# Substitutions in a minibinder against a DUF2642 protein

The target is a DUF2642 domain-containing protein from Priestia.

Target sequence: MALIYGNSGNSANSNVIPGNSNSPITGENPCSCTTSDDFRNYLLTLQSQRVRITTSSEEFSGILLAIKSDYIVLAENQGSLVLIPISKIRTVAEI

Starting binder sequence: PPPGESLASLYRRLLNIRDREERKRGISEEHRDGIVRIHTPRARRLIRRFQRVVAAGRAAANN

All structures and binding outcomes described here are computed predictions, not experimental measurements.

## Round 1: L14->Y and R37->H

The binder's L14 lies in its first helix and R37 in its strand. The starting design, which is the first baseline, has no reliable placement on the target, so their contacts are unknown.

With these substitutions, the predicted association seems to deteriorate. The variant cannot be placed either, leaving the loss unexplained, and neither change is kept.

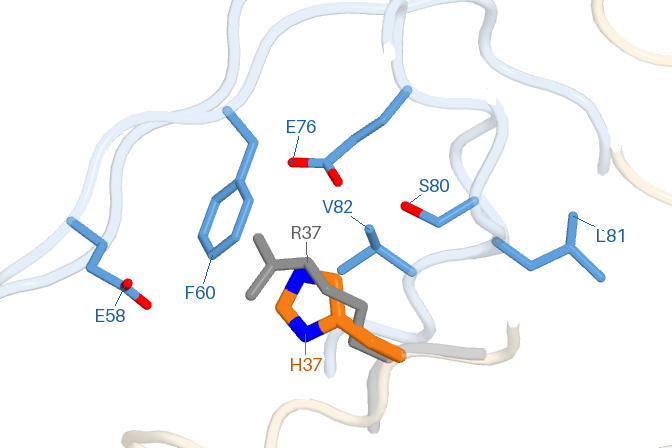
Binder R37->H, with the old side chain in gray, the new in orange, and target residues including E58, E76 and V82 in blue. Dashes in these pictures mark polar contacts in a single prediction; the description keeps to bonds found in a majority of the models.

## Round 2: G34->F

Phenylalanine replaces a binder loop glycine that has no assignable contacts.

G34->F leaves predicted binding flat against the baseline. The ring only grazes the target's L83, P85 and K88, probably burying too little surface to matter. Glycine stays.

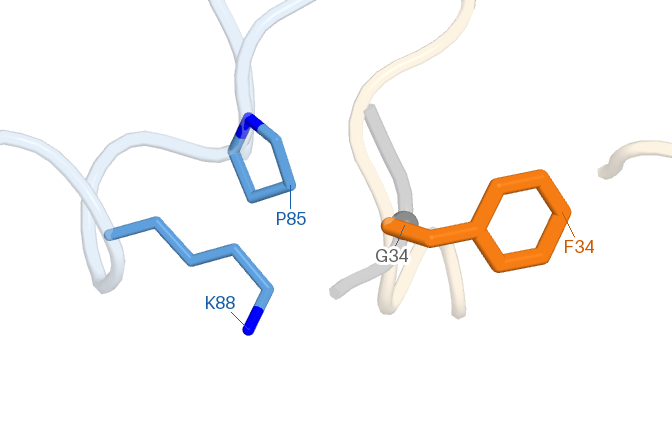
Binder G34->F beside target P85 and K88.

## Round 3: L14->W and G34->L

Both binder positions, one helical and one in a loop, receive larger residues. Their baseline partners are unknown.

The computed reading is a probable loss in affinity. No dependable bound arrangement emerges to show why, or which change is responsible, and the pair is dropped.

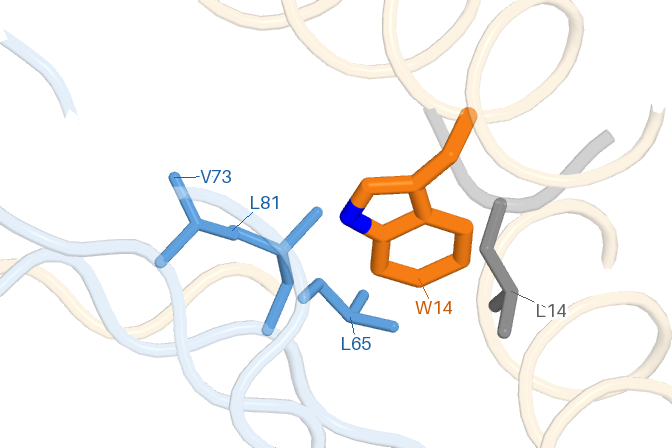
Binder L14->W with target L65, V73 and L81.

## Round 4: R44->T

In the binder's second helix, a short polar side chain replaces an arginine whose contacts are undefined.

With R44->T, the modelled association seems to hold. Threonine rests against the target's G79 and hydrogen-bonds to its backbone, but this one local contact apparently adds little. The baseline stands.

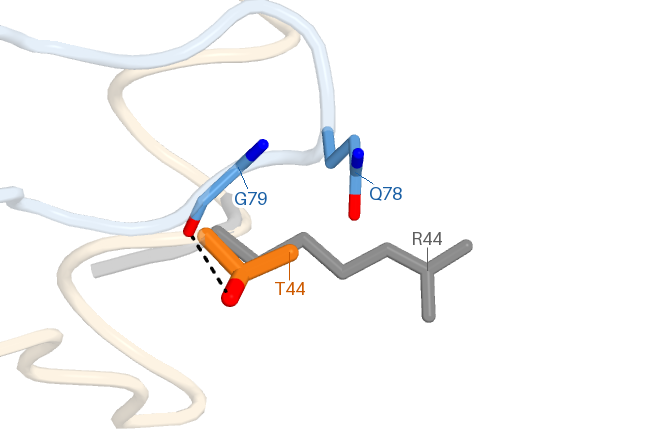
Binder R44->T near target Q78 and G79.

## Round 5: E22->N

This substitution shortens a side chain in the binder's first helix and removes its charge. E22 has no established partner at this stage.

E22->N takes predicted binding down from the baseline and is discarded. The complex remains too uncertain for contacts to explain this, although asparagine's low helix propensity could contribute.

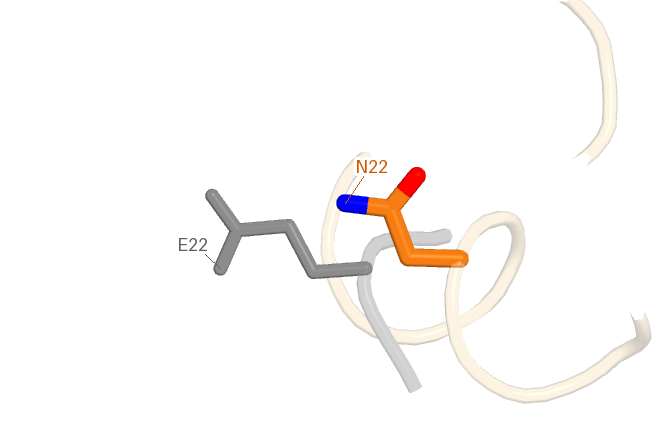
Binder E22->N, with the old binder overlaid on the new pose and no target residue near enough to draw.

## Round 6: E29->P and R32->V

Two charged residues in the binder loop before the strand, neither with known contacts, become proline and valine.

The prediction here is a large gain in affinity, and the pair forms the new baseline. The binder now has a defined position: its P29 backbone hydrogen-bonds to the target's Y71, and V32 lies against that same tyrosine. Proline may restrain the loop while valine offers a compact nonpolar surface to the ring, but their contributions cannot be separated.

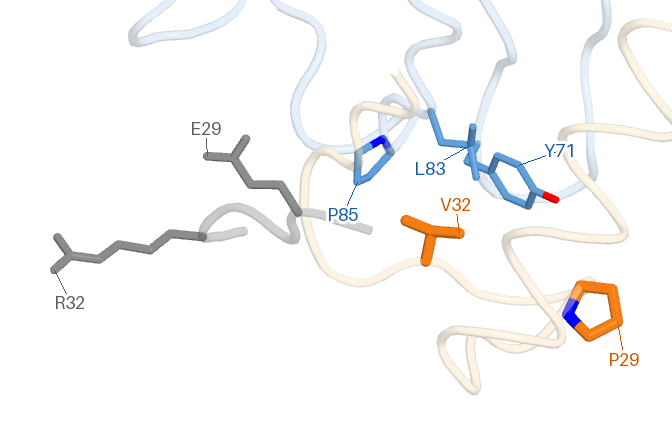
Binder R32->V and E29->P with target Y71, L83 and P85, the old binder overlaid on the new pose.

## Round 7: H31->N and V36->W

The binder's loop residue H31 touches and hydrogen-bonds to target D70. In the binder's strand, V36 meets target L83 through both packing and a backbone hydrogen bond.

With this pair, the predicted association seems to weaken, so the baseline stays. N31 has no lasting target contact, and W36 keeps the backbone bond but loses the packing. The bond from binder P29 to target Y71 also disappears. These losses plausibly outweigh some new packing along the loop.

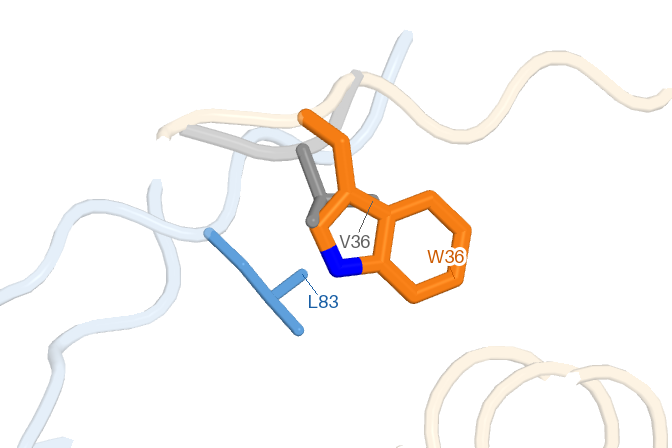
Binder V36->W next to target L83.

## Round 8: A43->H

A43, in the binder's second helix, only brushes the target's G79.

A43->H leaves computed binding level with the baseline and is not adopted. Histidine finds no steady partner, while contacts elsewhere are both gained and lost. The position probably contributes little to recognition.

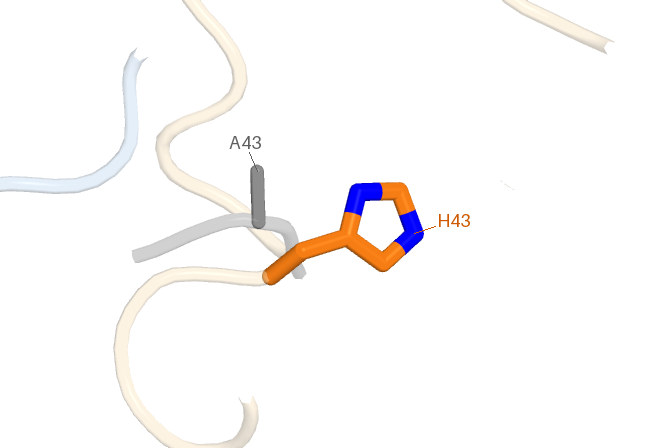
Binder A43->H, with the old binder superimposed on the new pose and no target residue within drawing range.

## Round 9: V32->W and I38->Q

The binder's loop residue V32 rests on target Y71. Its strand residue I38 lies against target L81, their backbones hydrogen-bonded.

The likely result is a large loss in predicted affinity, and both substitutions are rejected. The binder can no longer be placed reliably. Tryptophan may crowd the loop, glutamine may be too polar for a leucine partner, or both.

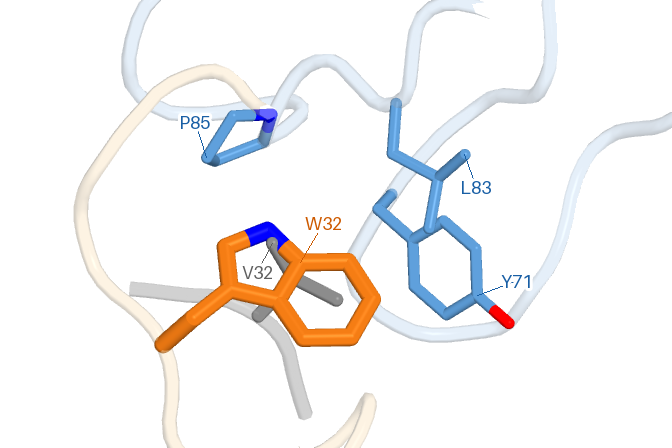
Binder V32->W with target Y71, L83 and P85.

## Round 10: R18->W

R18, in the binder's first helix, contacts target V73 and L83 but brings a positive charge close to target K68.

With R18->W, the modelled association appears unchanged, and arginine stays. Tryptophan removes the like-charge pairing and covers target Y71, V73, L81 and L83. Other contacts shift both ways, and losses such as the bond from binder P29 to target Y71 may cancel any benefit.

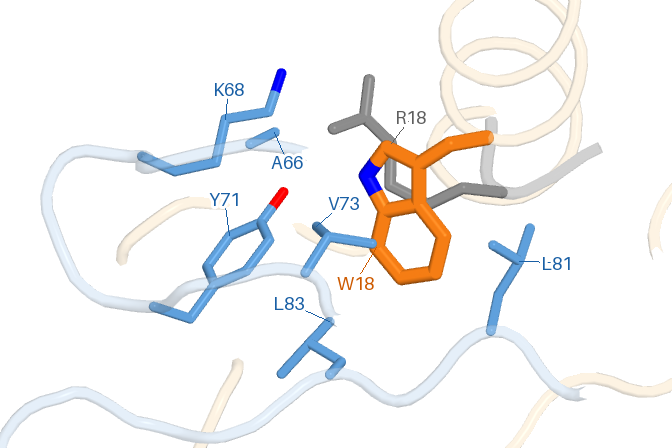
Binder R18->W among target K68, Y71, V73, L81 and L83.

## Round 11: L14->F and R37->Q

The binder's L14 sits against target L65 and L81. Its R37 forms salt bridges with target E58 and E76 and touches S80.

This pair sends predicted binding far below the baseline and is dropped. No trustworthy pose remains. An aromatic ring may fit poorly between the target's leucines, and glutamine cannot form salt bridges, but neither cause is isolated.

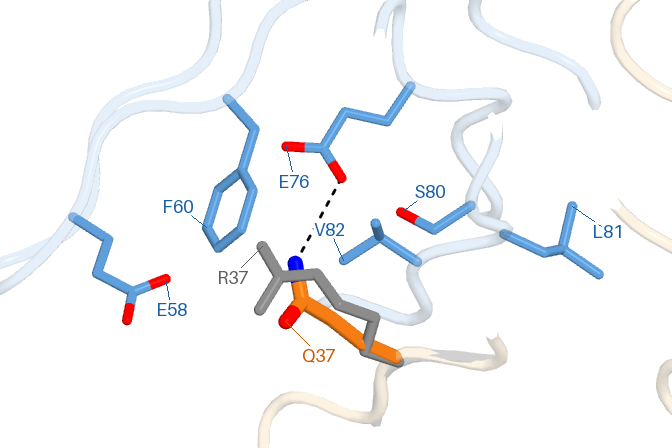
Binder R37->Q with target residues including E58, E76 and S80.

## Round 12: E22->L

The binder's first-helix residue E22 hydrogen-bonds to target Y71 and leans on target L83.

The computed verdict is a probable gain in affinity, and L22 joins the baseline. Leucine retains the L83 contact, while binder R18 takes over hydrogen bonding to target Y71 and binder L15 reaches target V73. A nonpolar, helix-favoring side chain likely suits this leucine neighbor better than a carboxylate does.

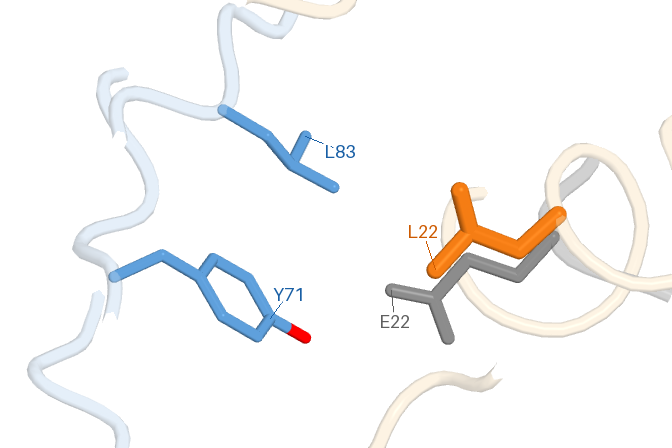
Binder E22->L beside target Y71 and L83.

## Round 13: L22->V and I47->K

The binder's L22 touches target L83, while I47 in its second helix nestles against target A75, G79, S80 and L81.

With these substitutions, the predicted association seems to deteriorate sharply, and neither is kept. The bound arrangement becomes uncertain. Lysine may force a charge into a close-packed site, and valine is shorter and less suited to a helix than leucine. Either could account for the loss.

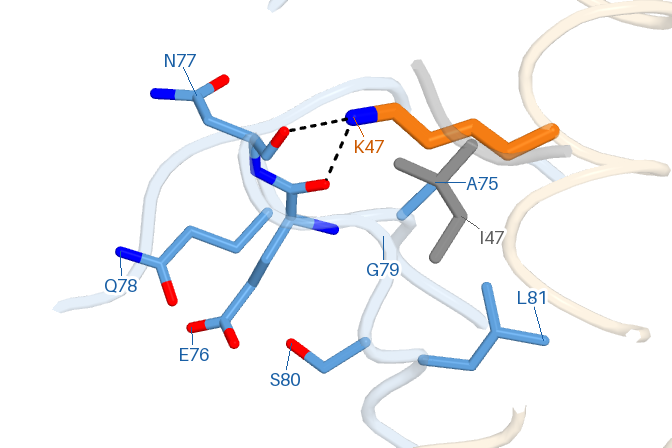
Binder I47->K facing the target segment from A75 to L81.

## Round 14: R18->A

The binder's R18 now hydrogen-bonds to target Y71 and contacts L83, still close to the target's like-charged K68.

R18->A keeps expected binding flat against the baseline and is not carried forward. Alanine scarcely reaches target L81 and L83, and binder V36 loses its packing against L83. Relief of repulsion may balance the lost contacts.

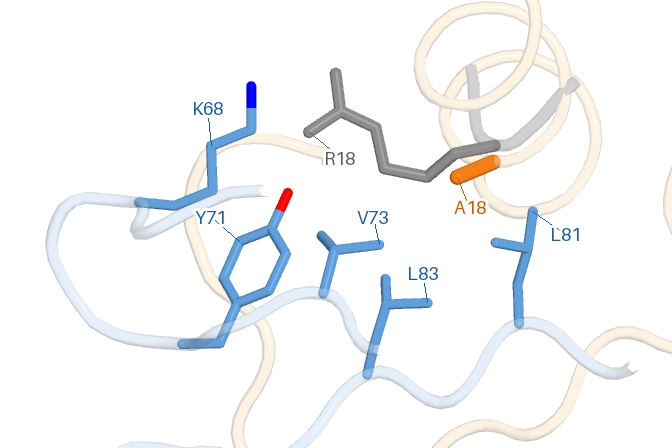
Binder R18->A with target K68, Y71, V73, L81 and L83.

## Round 15: R37->K

In this baseline, the binder's R37 forms a salt bridge with target E76 and lies along target S80 and V82.

The prediction suggests no real difference in affinity, so arginine remains. Lysine gives up the salt bridge and contacts target F60 and V82. That particular bridge thus appears dispensable, at least when a long, positive side chain is retained.

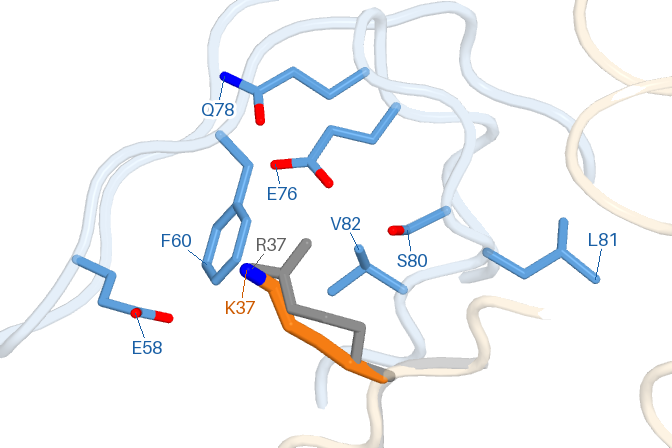
Binder R37->K with target residues including F60, E76 and V82.

## Round 16: V32->Y and I35->V

In the binder's loop, V32 contacts target Y71 and L83, and I35 contacts target F60.

With this pair, the modelled association seems much weaker, and the baseline stands. Both positions keep their partners, Y32 adding target P85 and V35 adding target I84. However, binder P29 loses its bond to target Y71, and binder V36 and F50 lose packing against target L83 and I63, respectively. The bulky tyrosine may unseat the loop, although I35->V could share responsibility.

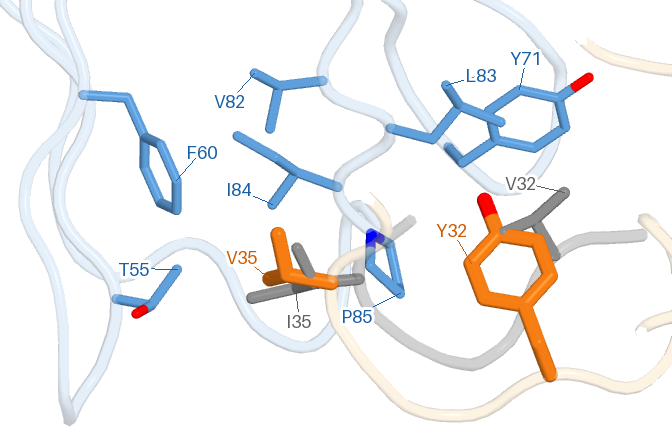
Binder I35->V and V32->Y with target residues including F60, Y71, I84 and P85.

## Round 17: Y11->T and F50->V

Y11, in the binder's first helix, covers target L65 and A66. F50, in its second, meets target I63 and L65.

Together these substitutions move predicted binding up from the baseline, and both are kept. T11 still touches target L65, and V50 retains both partners. Binder L7 and I38 gain packing against target S48 and L81, respectively, and binder R37 regains its salt bridge to target E58, though binder Q51 leaves target I63. Smaller side chains may let the helices settle more comfortably, but neither change is tested alone.

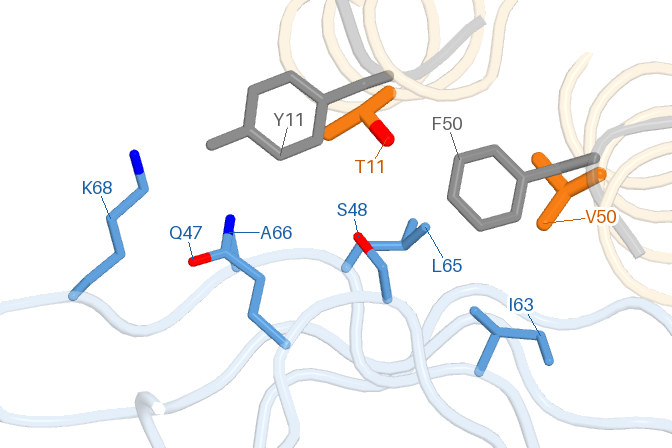
Binder Y11->T and F50->V with target residues including S48, I63, L65 and A66.

## The resulting design

The best-ranked variant combines Y11->T, E22->L, E29->P, R32->V and F50->V. It has a confidently modelled interface and is predicted to bind far better than the start.

Final binder sequence: PPPGESLASLTRRLLNIRDRELRKRGISPEHVDGIVRIHTPRARRLIRRVQRVVAAGRAAANN

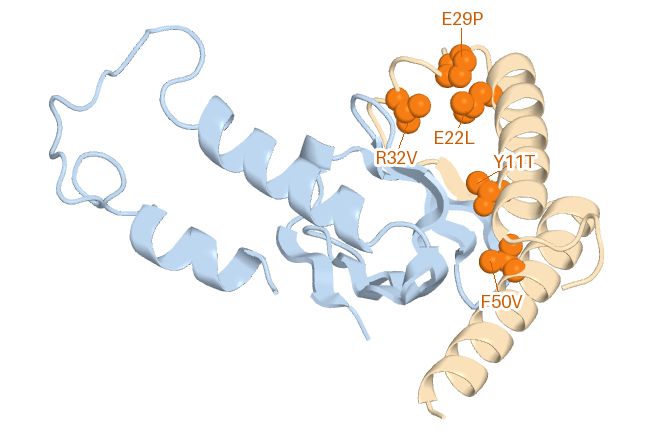
The whole final complex, with the target pale blue, the binder pale orange, and side chains that differ from the start as orange spheres.

## What the target wants from a binder

The predictions favor mostly aliphatic coverage of the target's nonpolar strand surface at I63, L65, V73, L81 and L83. The binder's helices supply this through L14, L15, L22 and I47, with compact T11 and V50 preferred as a pair over aromatics. Its strand residues V36 and I38 add backbone hydrogen bonds and packing to target L83 and L81.

In the binder's loop, the models favor P29 together with V32 against target Y71, alongside H31 bonding to target D70. Binder position 37, near target E58 and E76, accepts arginine or lysine, while positions 18 and 43 tolerate the changes tried.

The predictions disfavor variants with aromatics at binder positions 14, 32 or 36, glutamine at 37 or 38, or lysine at 47, though each warning rests on paired substitutions. Asparagine at 22 is unfavorable on its own in the starting design. Overall, modest side chains that preserve neighboring contacts fare better in these models than added bulk.